# A Nanobody Against a Bacillota Helix-Turn-Helix Protein

A phenylalanine, set just after a proline near the start of a helix, is the one aromatic residue in a surface patch that otherwise mixes aliphatic, polar and charged side chains. The patch belongs to the target, a helix-turn-helix protein from Bacillota, and the binder is a nanobody.

Target sequence: MYTKRELTPFGVAVKKALIDRRMTQQELARRIGTSRQYLDLILFGQRAGTQYVTRIIKALDLRIEDNEKTA

Starting nanobody: QVQLVESGGGSVQAGGSLRLSCAASGRTSSLIQMAWFRQAPGKERENVAVILRIYGTTYYAESVKGRFTISRDNAKNTVYLQMNSLKPEDTAVYYCAAEDKNGVSSDPDDEFAYWGQGTQVTVSS

The predicted pose of the binder on its target:
């Protein structure tokens, strides 16, 4: 079995948002206060990166799933 | 503003299964991630699993990958931890935690704004 790392669904969403905003992963990392390398680990699911999740969502204005709108 | 209540803990023999529940109440619409942590006697509290409320993204500690599954039921505002193939080293108090979109924590030991009181899981050989 050959194991290859894949972007998580969150990672895919982040990469798409970076393309849409013409922003680099390096720039996102700078905005949220981490390195590009550590951010890469988060996006591929190799680190949870819980302290950065909120910052990433805010920086890219990512949307919460529609089912999460109702309380 | 958010209250978390764990349940489903107990004693089980090695190889068994348990399902933990974490019911969230209060202003839950702002929560962006929920997690399970555990703390065994004499050890530091460790992250076990994380679920983001967006995109269904999950993360697992290496020691539990393939055995534990985190999931959520948005209609019930409840997160679950399905624990299969339990080992004595999984014995710990399990805590549910949550972070909202406006919260920021720089403390490595308290990355989440809201915590439950914990539920004991004991796995005997």
């Amino acid at each position: 079995m050959y194991t290859k790392r894949e972007l998580t669904p969150f990672g895919v969403a982040v990469k798409k948002a970076l393309i849409d905003r013409r922003m680099t992963q390096q720039e996102l990392a700078r905005r949220i206060g981490t390195s590009r390398q550590y951010l890469d680990l988060i996006l591929f699911g190799q680190r949870a990166g819980t302290q950065y999740v909120t910052r990433i969502i805010k920086a890219l204005d990512l949307r919460i799933e529609d089912n999460e709108k109702t309380a | 503003q958010v209250q978390l209540v764990e349940s489903g803990g107990g004693s089980v023999q090695a190889g068994g299964s348990l399902r933990l529940s974490c019911a969230a109440s209060g202003r839950t619409s702002s929560l962006i991630q929920m997690a399970w942590f555990r703390q065994a006697p004499g050890k530091e509290r460790e992250n076990v699993a994380v679920i983001l409320r967006i995109y269904g993204t999950t993360y697992y500690a290496e020691s539990v990958k393939g055995r534990f599954t985190i999931s959520r039921d948005n209609a019930k505002n409840t997160v679950y931890l399905q624990m299969n193939s339990l080992k004595p080293e999984d014995t710990a108090v399990y805590y549910c935690a949550a972070e909202d979109k406006n919260g920021v924590s720089s403390d490595p030991d308290d990355e989440f704004a809201y915590w439950g009181q914990g539920t004991q899981v004991t796995v005997s050989s």

All structures and binding changes described here are computational predictions rather than experimental observations. Residues are numbered sequentially along each chain, not by an antibody scheme. Every swap is in the binder, and each mutant is made from, and compared with, the best design so far. The starting nanobody cannot be placed on the target with confidence.

## Y59G

The predicted outcome of Y59G for engagement of the target is a loss. The swap removes an aromatic side chain from CDR2. Neither version has a dependable pose, so contacts cannot explain the decline, and the starting design stays.

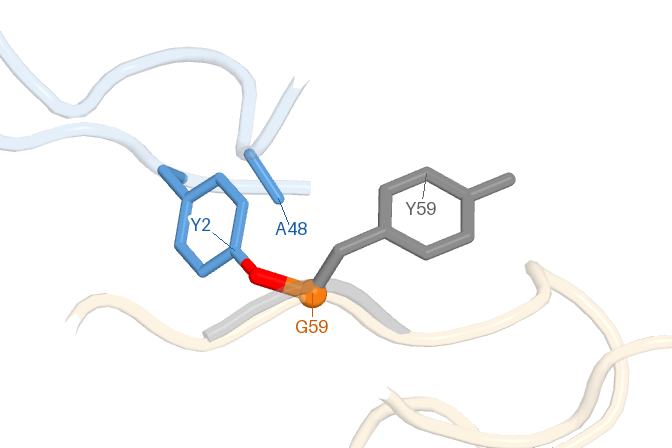
Y59G near target Y2 and A48, with the old binder laid onto the new pose, the old side chain gray, the new one orange and target residues blue. Only one of the repeated predictions is pictured each time, with dashes for its possible hydrogen bonds; the text follows the consensus of the predictions, so the two can differ.

## I32V

Once I32V is in the sequence, predicted affinity is far higher. The binder now takes a definite pose, with V32 of CDR1 resting against target V53, I57 and I64. Valine keeps isoleucine's branched, nonpolar character with one carbon fewer, which may let it fit this hydrophobic cluster more closely. This mutant becomes the best design so far.

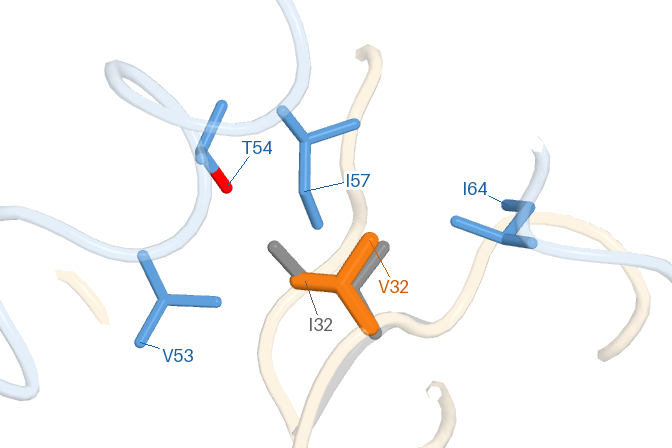
I32V beside target V53, T54, I57 and I64.

## Y55M/F112S

Carrying Y55M/F112S, the binder is predicted to bind worse than the best design so far. In CDR2, Y55 lies against target P9 and A13, whereas methionine reaches only P9. In CDR3, F112 covers target T50, and serine makes no lasting contact.

The pose shifts, separating binder V32 from target V53, and binder Q33 and V50 from target T50. Less buried surface is a plausible cause, though the swaps cannot be judged separately. Both are dropped.

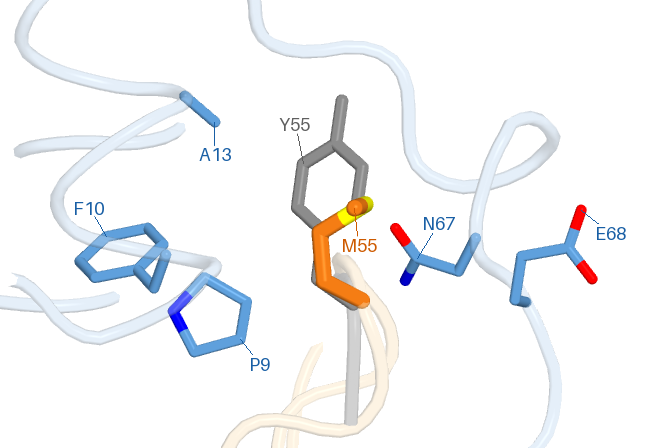
Y55M with target P9, F10, A13, N67 and E68.

## V32M/I54Y

For engagement of the target, V32M/I54Y brings a large predicted loss. Beforehand, V32 sits in its hydrophobic cluster and I54 of CDR2 spans target F10, I57, L62, R63 and I64. With two larger side chains, the binder has no reliable placement. Crowding at either position could be responsible, and neither swap is kept.

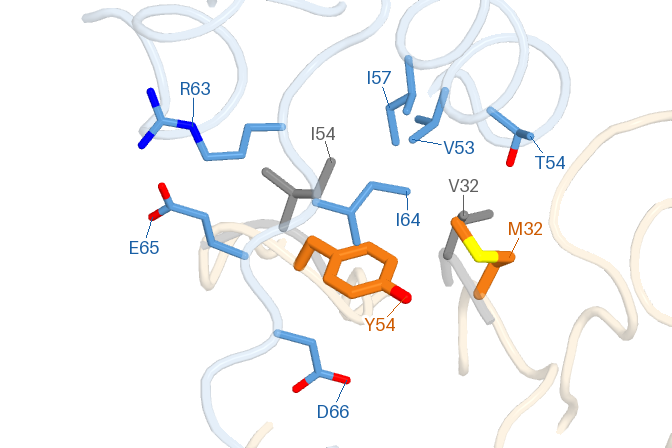
V32M/I54Y among target V53, T54, I57 and R63 through D66.

## S29D

With S29D in the sequence, affinity is expected to be about the same. Serine and aspartate alike only graze target I64, suggesting that this CDR1 position lies at the rim, where a small charged group can remain in water. Serine stays.

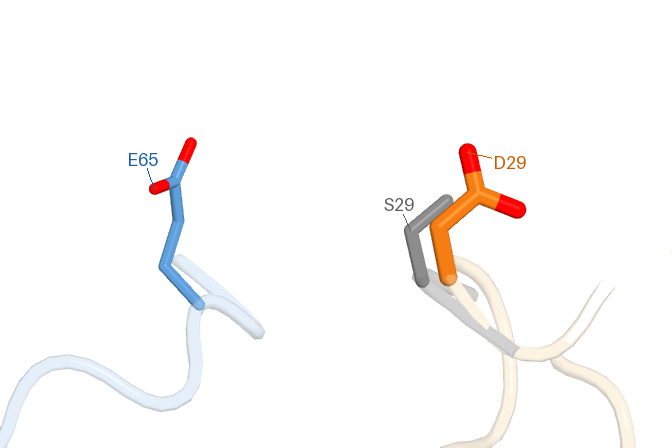
S29D near target E65.

## K101D/P108H

Carrying K101D/P108H, the binder is predicted to bind far worse. K101 of CDR3 lies along target I57 and K58 and hydrogen-bonds to K58 through its own backbone, while P108 just brushes target Q51. The mutant loses its defined pose. Aspartate lacks lysine's long hydrocarbon stretch, and histidine lacks proline's restraint on the loop, so either could contribute. Both are discarded.

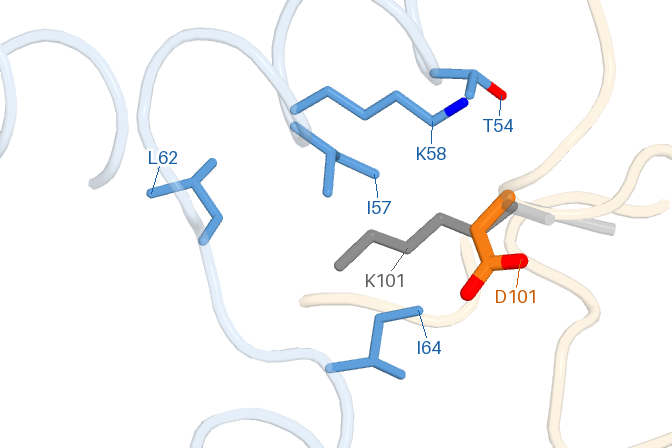
K101D with target T54, I57, K58, L62 and I64.

## Y55G/K101I

The computed outcome of Y55G/K101I is an improvement. I101 keeps the contacts with target I57 and K58, including the backbone hydrogen bond, and adds target I64. G55 gives up tyrosine's packing against target P9 and A13 and only skims P9 and F10. Binder I54 also loses target I64, and binder T57 loses target F10.

A nonpolar side chain may suit the two target isoleucines better than lysine does, but the gain belongs to the pair of swaps. Both are carried forward.

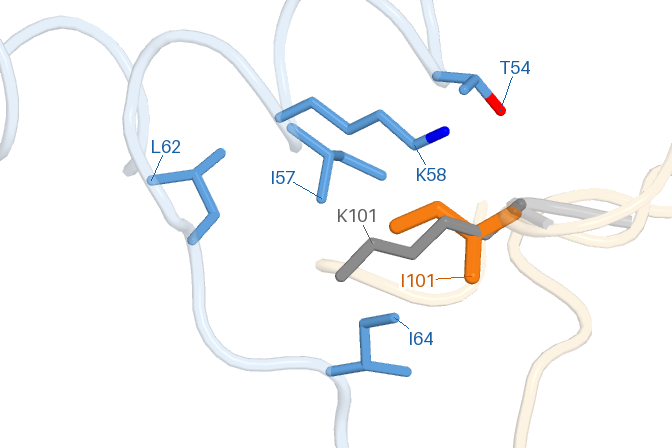
K101I with target T54, I57, K58, L62 and I64.

## L52K/E111R

Once L52K/E111R is introduced, predicted affinity is far lower. L52 of CDR2 nestles against target F10 and V53. E111 of CDR3 lies against target T50 and Q51, hydrogen-bonding to T50 and to the Q51 backbone. No convincing pose survives. One swap puts a charge on a nonpolar surface and the other replaces a hydrogen-bond acceptor with a donor, so both are suspect and neither is kept.

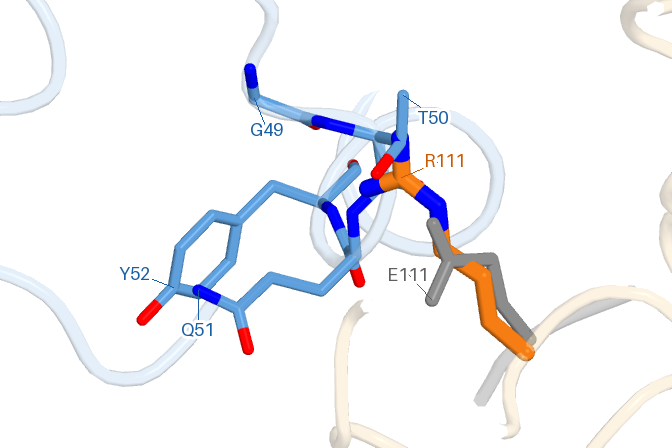
E111R near target G49, T50, Q51 and Y52, with the mutant laid onto the earlier design's pose.

## R53E

Carrying R53E, the binder is expected to bind far worse. R53 of CDR2 leans on target I64 and hydrogen-bonds to the backbone of target E65, whereas the mutant cannot be placed reliably. Glutamate cannot donate to a backbone carbonyl, and its charge is probably unwelcome near the target's acidic E65, D66 and E68. Arginine stays.

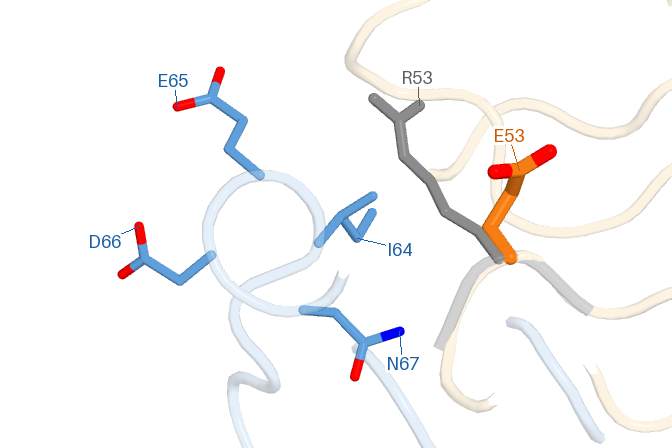
R53E beside target I64, E65, D66 and N67.

## S29F

The predicted effect of S29F on engagement is a large loss. Serine makes only glancing contact with target I64 and E68, yet phenylalanine leaves the pose uncertain. Those slight contacts do not explain the result. Since aspartate is tolerated, the ring's bulk or hydrophobicity may be the difficulty. The swap is dropped.

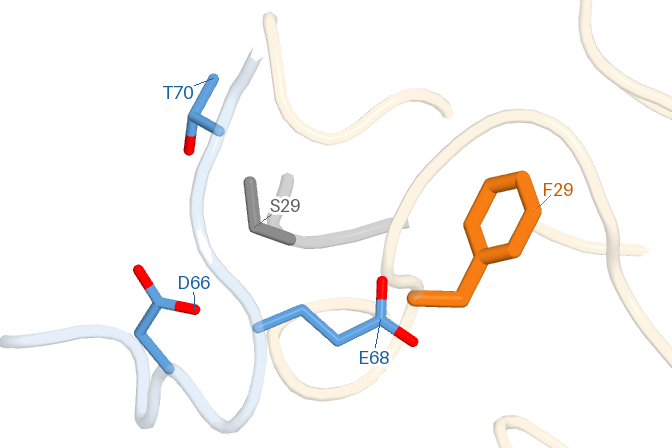
S29F near target D66, E68 and T70, with the mutant laid onto the earlier design's pose.

## S29K/Q33M

With S29K/Q33M in place, computed affinity is far lower. K29 still grazes target I64, though no longer E68. In CDR1, M33 touches target T50 and V53 as glutamine does, but lacks its hydrogen bond to the T50 backbone. Binder V32 also loses target V53, and binder E99 loses its hydrogen bond to target T54. The missing polar bonds may matter, although this mutant cannot separate the two swaps. Neither is retained.

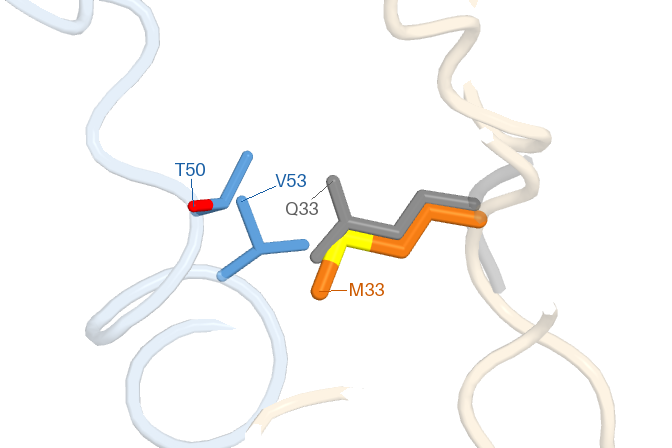
Q33M against target T50 and V53.

## E99Y

Carrying E99Y, the binder is predicted to bind far worse. E99 of CDR3 hydrogen-bonds to target T54, whereas tyrosine has only faint contact with T50 and T54, and the pose moves. Binder V32 trades target V53 for T54, and binder T57 gains target P9 and F10. However, binder Y59 leaves target G45, and the I101 backbone loses its bond to target K58. The ring seems to displace the interface at the cost of two hydrogen bonds, so glutamate stays.

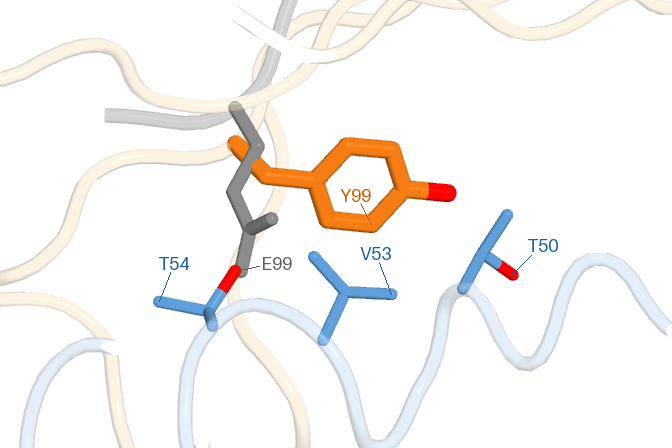
E99Y with target T50, V53 and T54.

## L52I

The modelled outcome of L52I for engagement is a loss. Isoleucine meets the same target residues as leucine, F10 and V53, but binder Y59 loses contact with target G45. Moving the branch closer to the backbone may alter the fit of CDR2, though the contacts give only a partial explanation. Leucine stays.

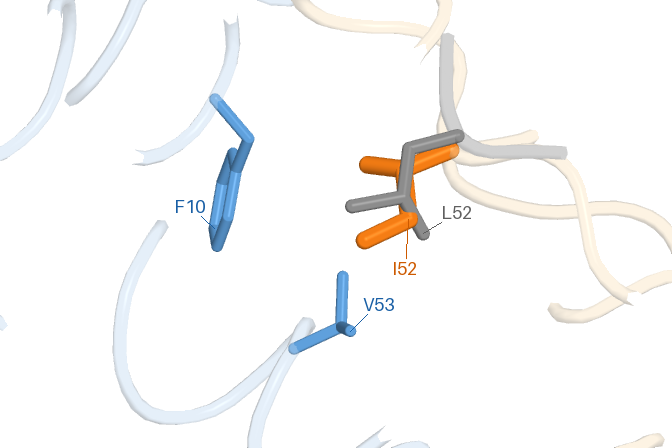
L52I against target F10 and V53.

## Y59F/I101W

Once Y59F/I101W is in the sequence, expected affinity is far lower. Y59 lies across target loop residues G45, R47 and A48, and I101 meets target I57, K58 and I64. The mutant has no trustworthy pose. Tryptophan may be too large for its site, or the tyrosine hydroxyl may be needed. Both swaps are set aside.

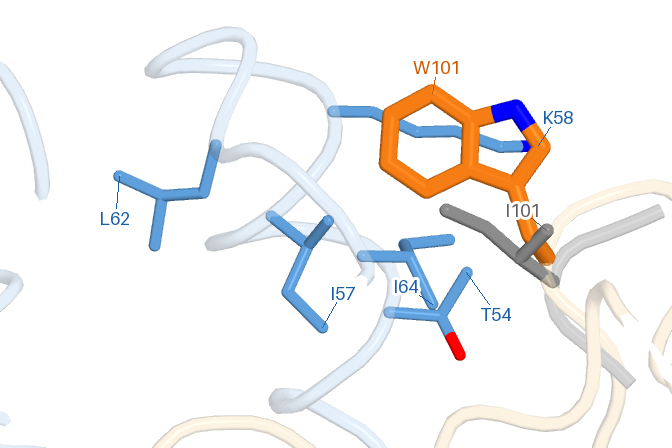
I101W with target T54, I57, K58, L62 and I64.

## F112Y

Carrying F112Y, the binder is predicted to bind far worse. F112 rests on target T50, and adding one hydroxyl leaves no well-defined pose. That contact alone cannot account for so large an effect; perhaps the ring's tip has no room for a polar group. Phenylalanine stays.

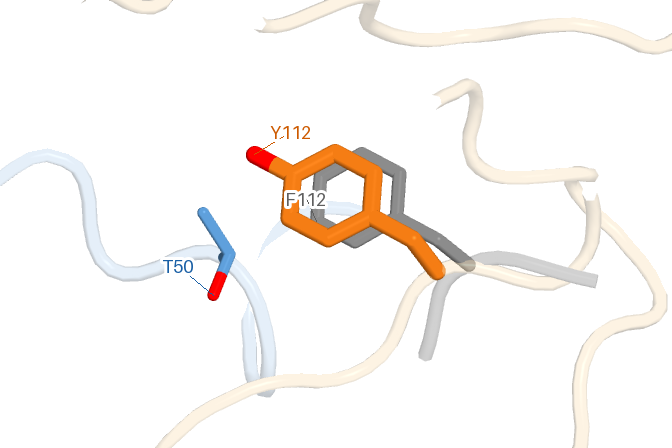
F112Y beside target T50.

## I101N

For engagement of the target, the predicted result of I101N is a large loss. Isoleucine's packing against target I57, K58 and I64 and its backbone hydrogen bond give way to an uncertain pose. Asparagine is similar in size but polar, suggesting that this position needs an aliphatic surface, which even lysine partly supplies. Isoleucine stays.

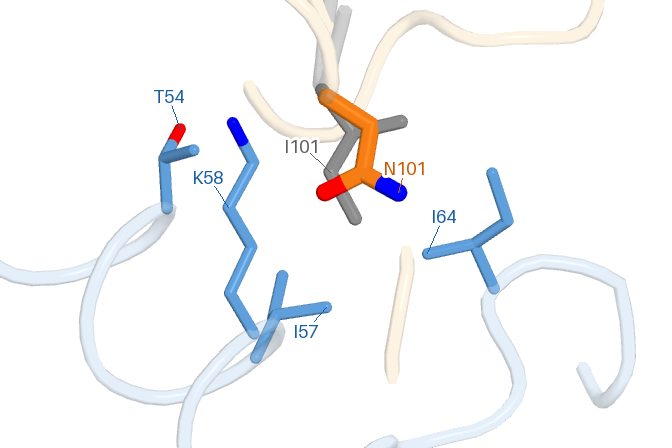
I101N with target T54, I57, K58 and I64.

## Q33M

With Q33M alone in the sequence, predicted affinity is far lower. Methionine again keeps contact with target T50 and V53 but forfeits the bond to the T50 backbone. Binder I101 gains target T54, while binder V32 loses target V53, and binder E99 and E111 lose their hydrogen bonds to target T54 and the Q51 backbone.

This swap therefore does large damage without S29K. The glutamine amide appears to hold a wider polar network in register, and it stays.

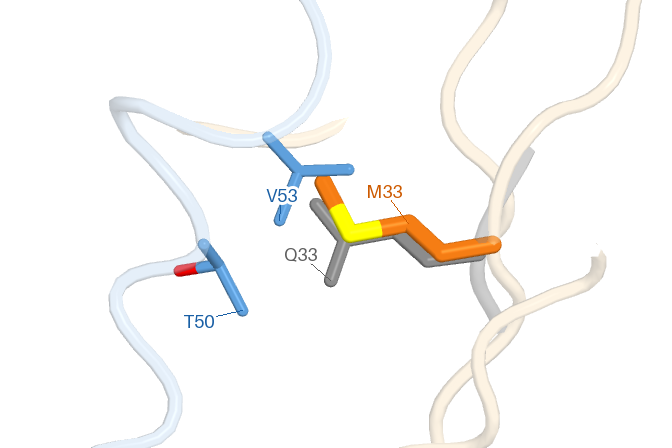
Q33M, as a single swap, against target T50 and V53.

## V104T/A113G

Carrying V104T/A113G, the binder is predicted to bind better than the best design so far. Neither CDR3 position holds a steady contact with the target, before or after. Elsewhere, binder I54 regains target I64 and binder T57 regains target F10. The effect seems indirect, perhaps through the shape of CDR3, and cannot be assigned to either swap. Both are kept.

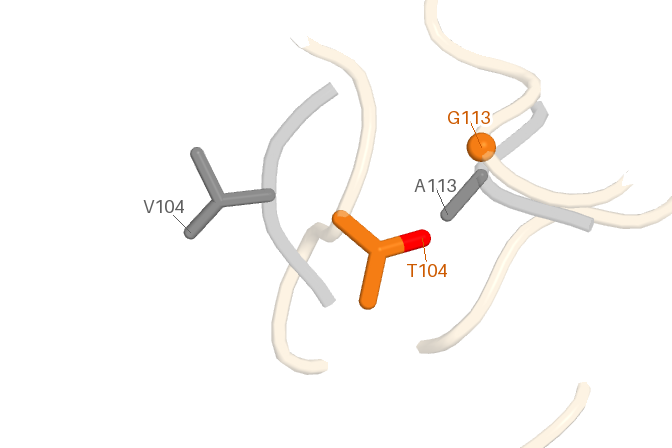
V104T/A113G, with no target residue close enough to be drawn.

## What the target wants from a binder

The best design overall carries I32V/Y55G/K101I/V104T/A113G. It has a confidently modelled interface and is predicted to bind far better than the starting nanobody.

Final nanobody: QVQLVESGGGSVQAGGSLRLSCAASGRTSSLVQMAWFRQAPGKERENVAVILRIGGTTYYAESVKGRFTISRDNAKNTVYLQMNSLKPEDTAVYYCAAEDINGTSSDPDDEFGYWGQGTQVTVSS

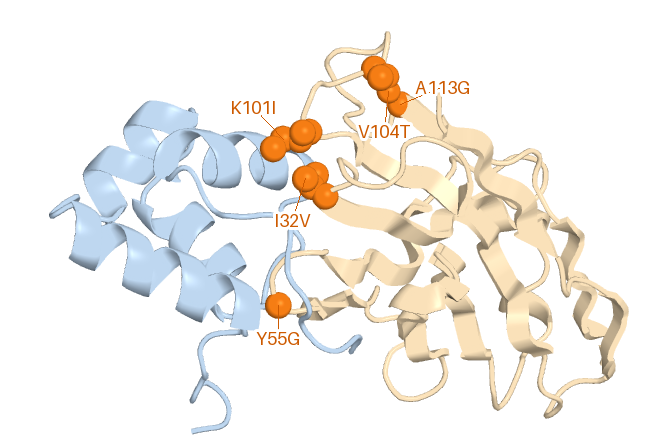
The final complex, with the target pale blue, the binder pale orange and side chains that differ from the start as orange spheres.

The predictions favor closely fitted aliphatic side chains against the hydrophobic surface formed by target F10, V53, I57, L62 and I64. The binder supplies V32, L52, I54 and I101, and shape matters: valine is preferred to isoleucine at 32, and leucine to isoleucine at 52.

Beside this surface, they favor hydrogen-bond partners for the target helix that begins at T50. Binder Q33 bonds to the T50 backbone, E111 to T50 and the Q51 backbone, E99 to T54, and the I101 backbone to K58. Around the edges, binder F112 and V50 cover target T50, Y59 lies over target R47 and A48, T57 bonds to the target F10 backbone, and R53 sits on target I64 near the acidic tail.

The predictions argue against methionine at binder position 33, an acid at 53, a short polar residue at 101, tyrosine at 99 or 112, and phenylalanine at 29. Extra bulk at 32, 54 or 101 and positive charge at 52 or 111 also look unfavorable, although that evidence comes only from paired swaps.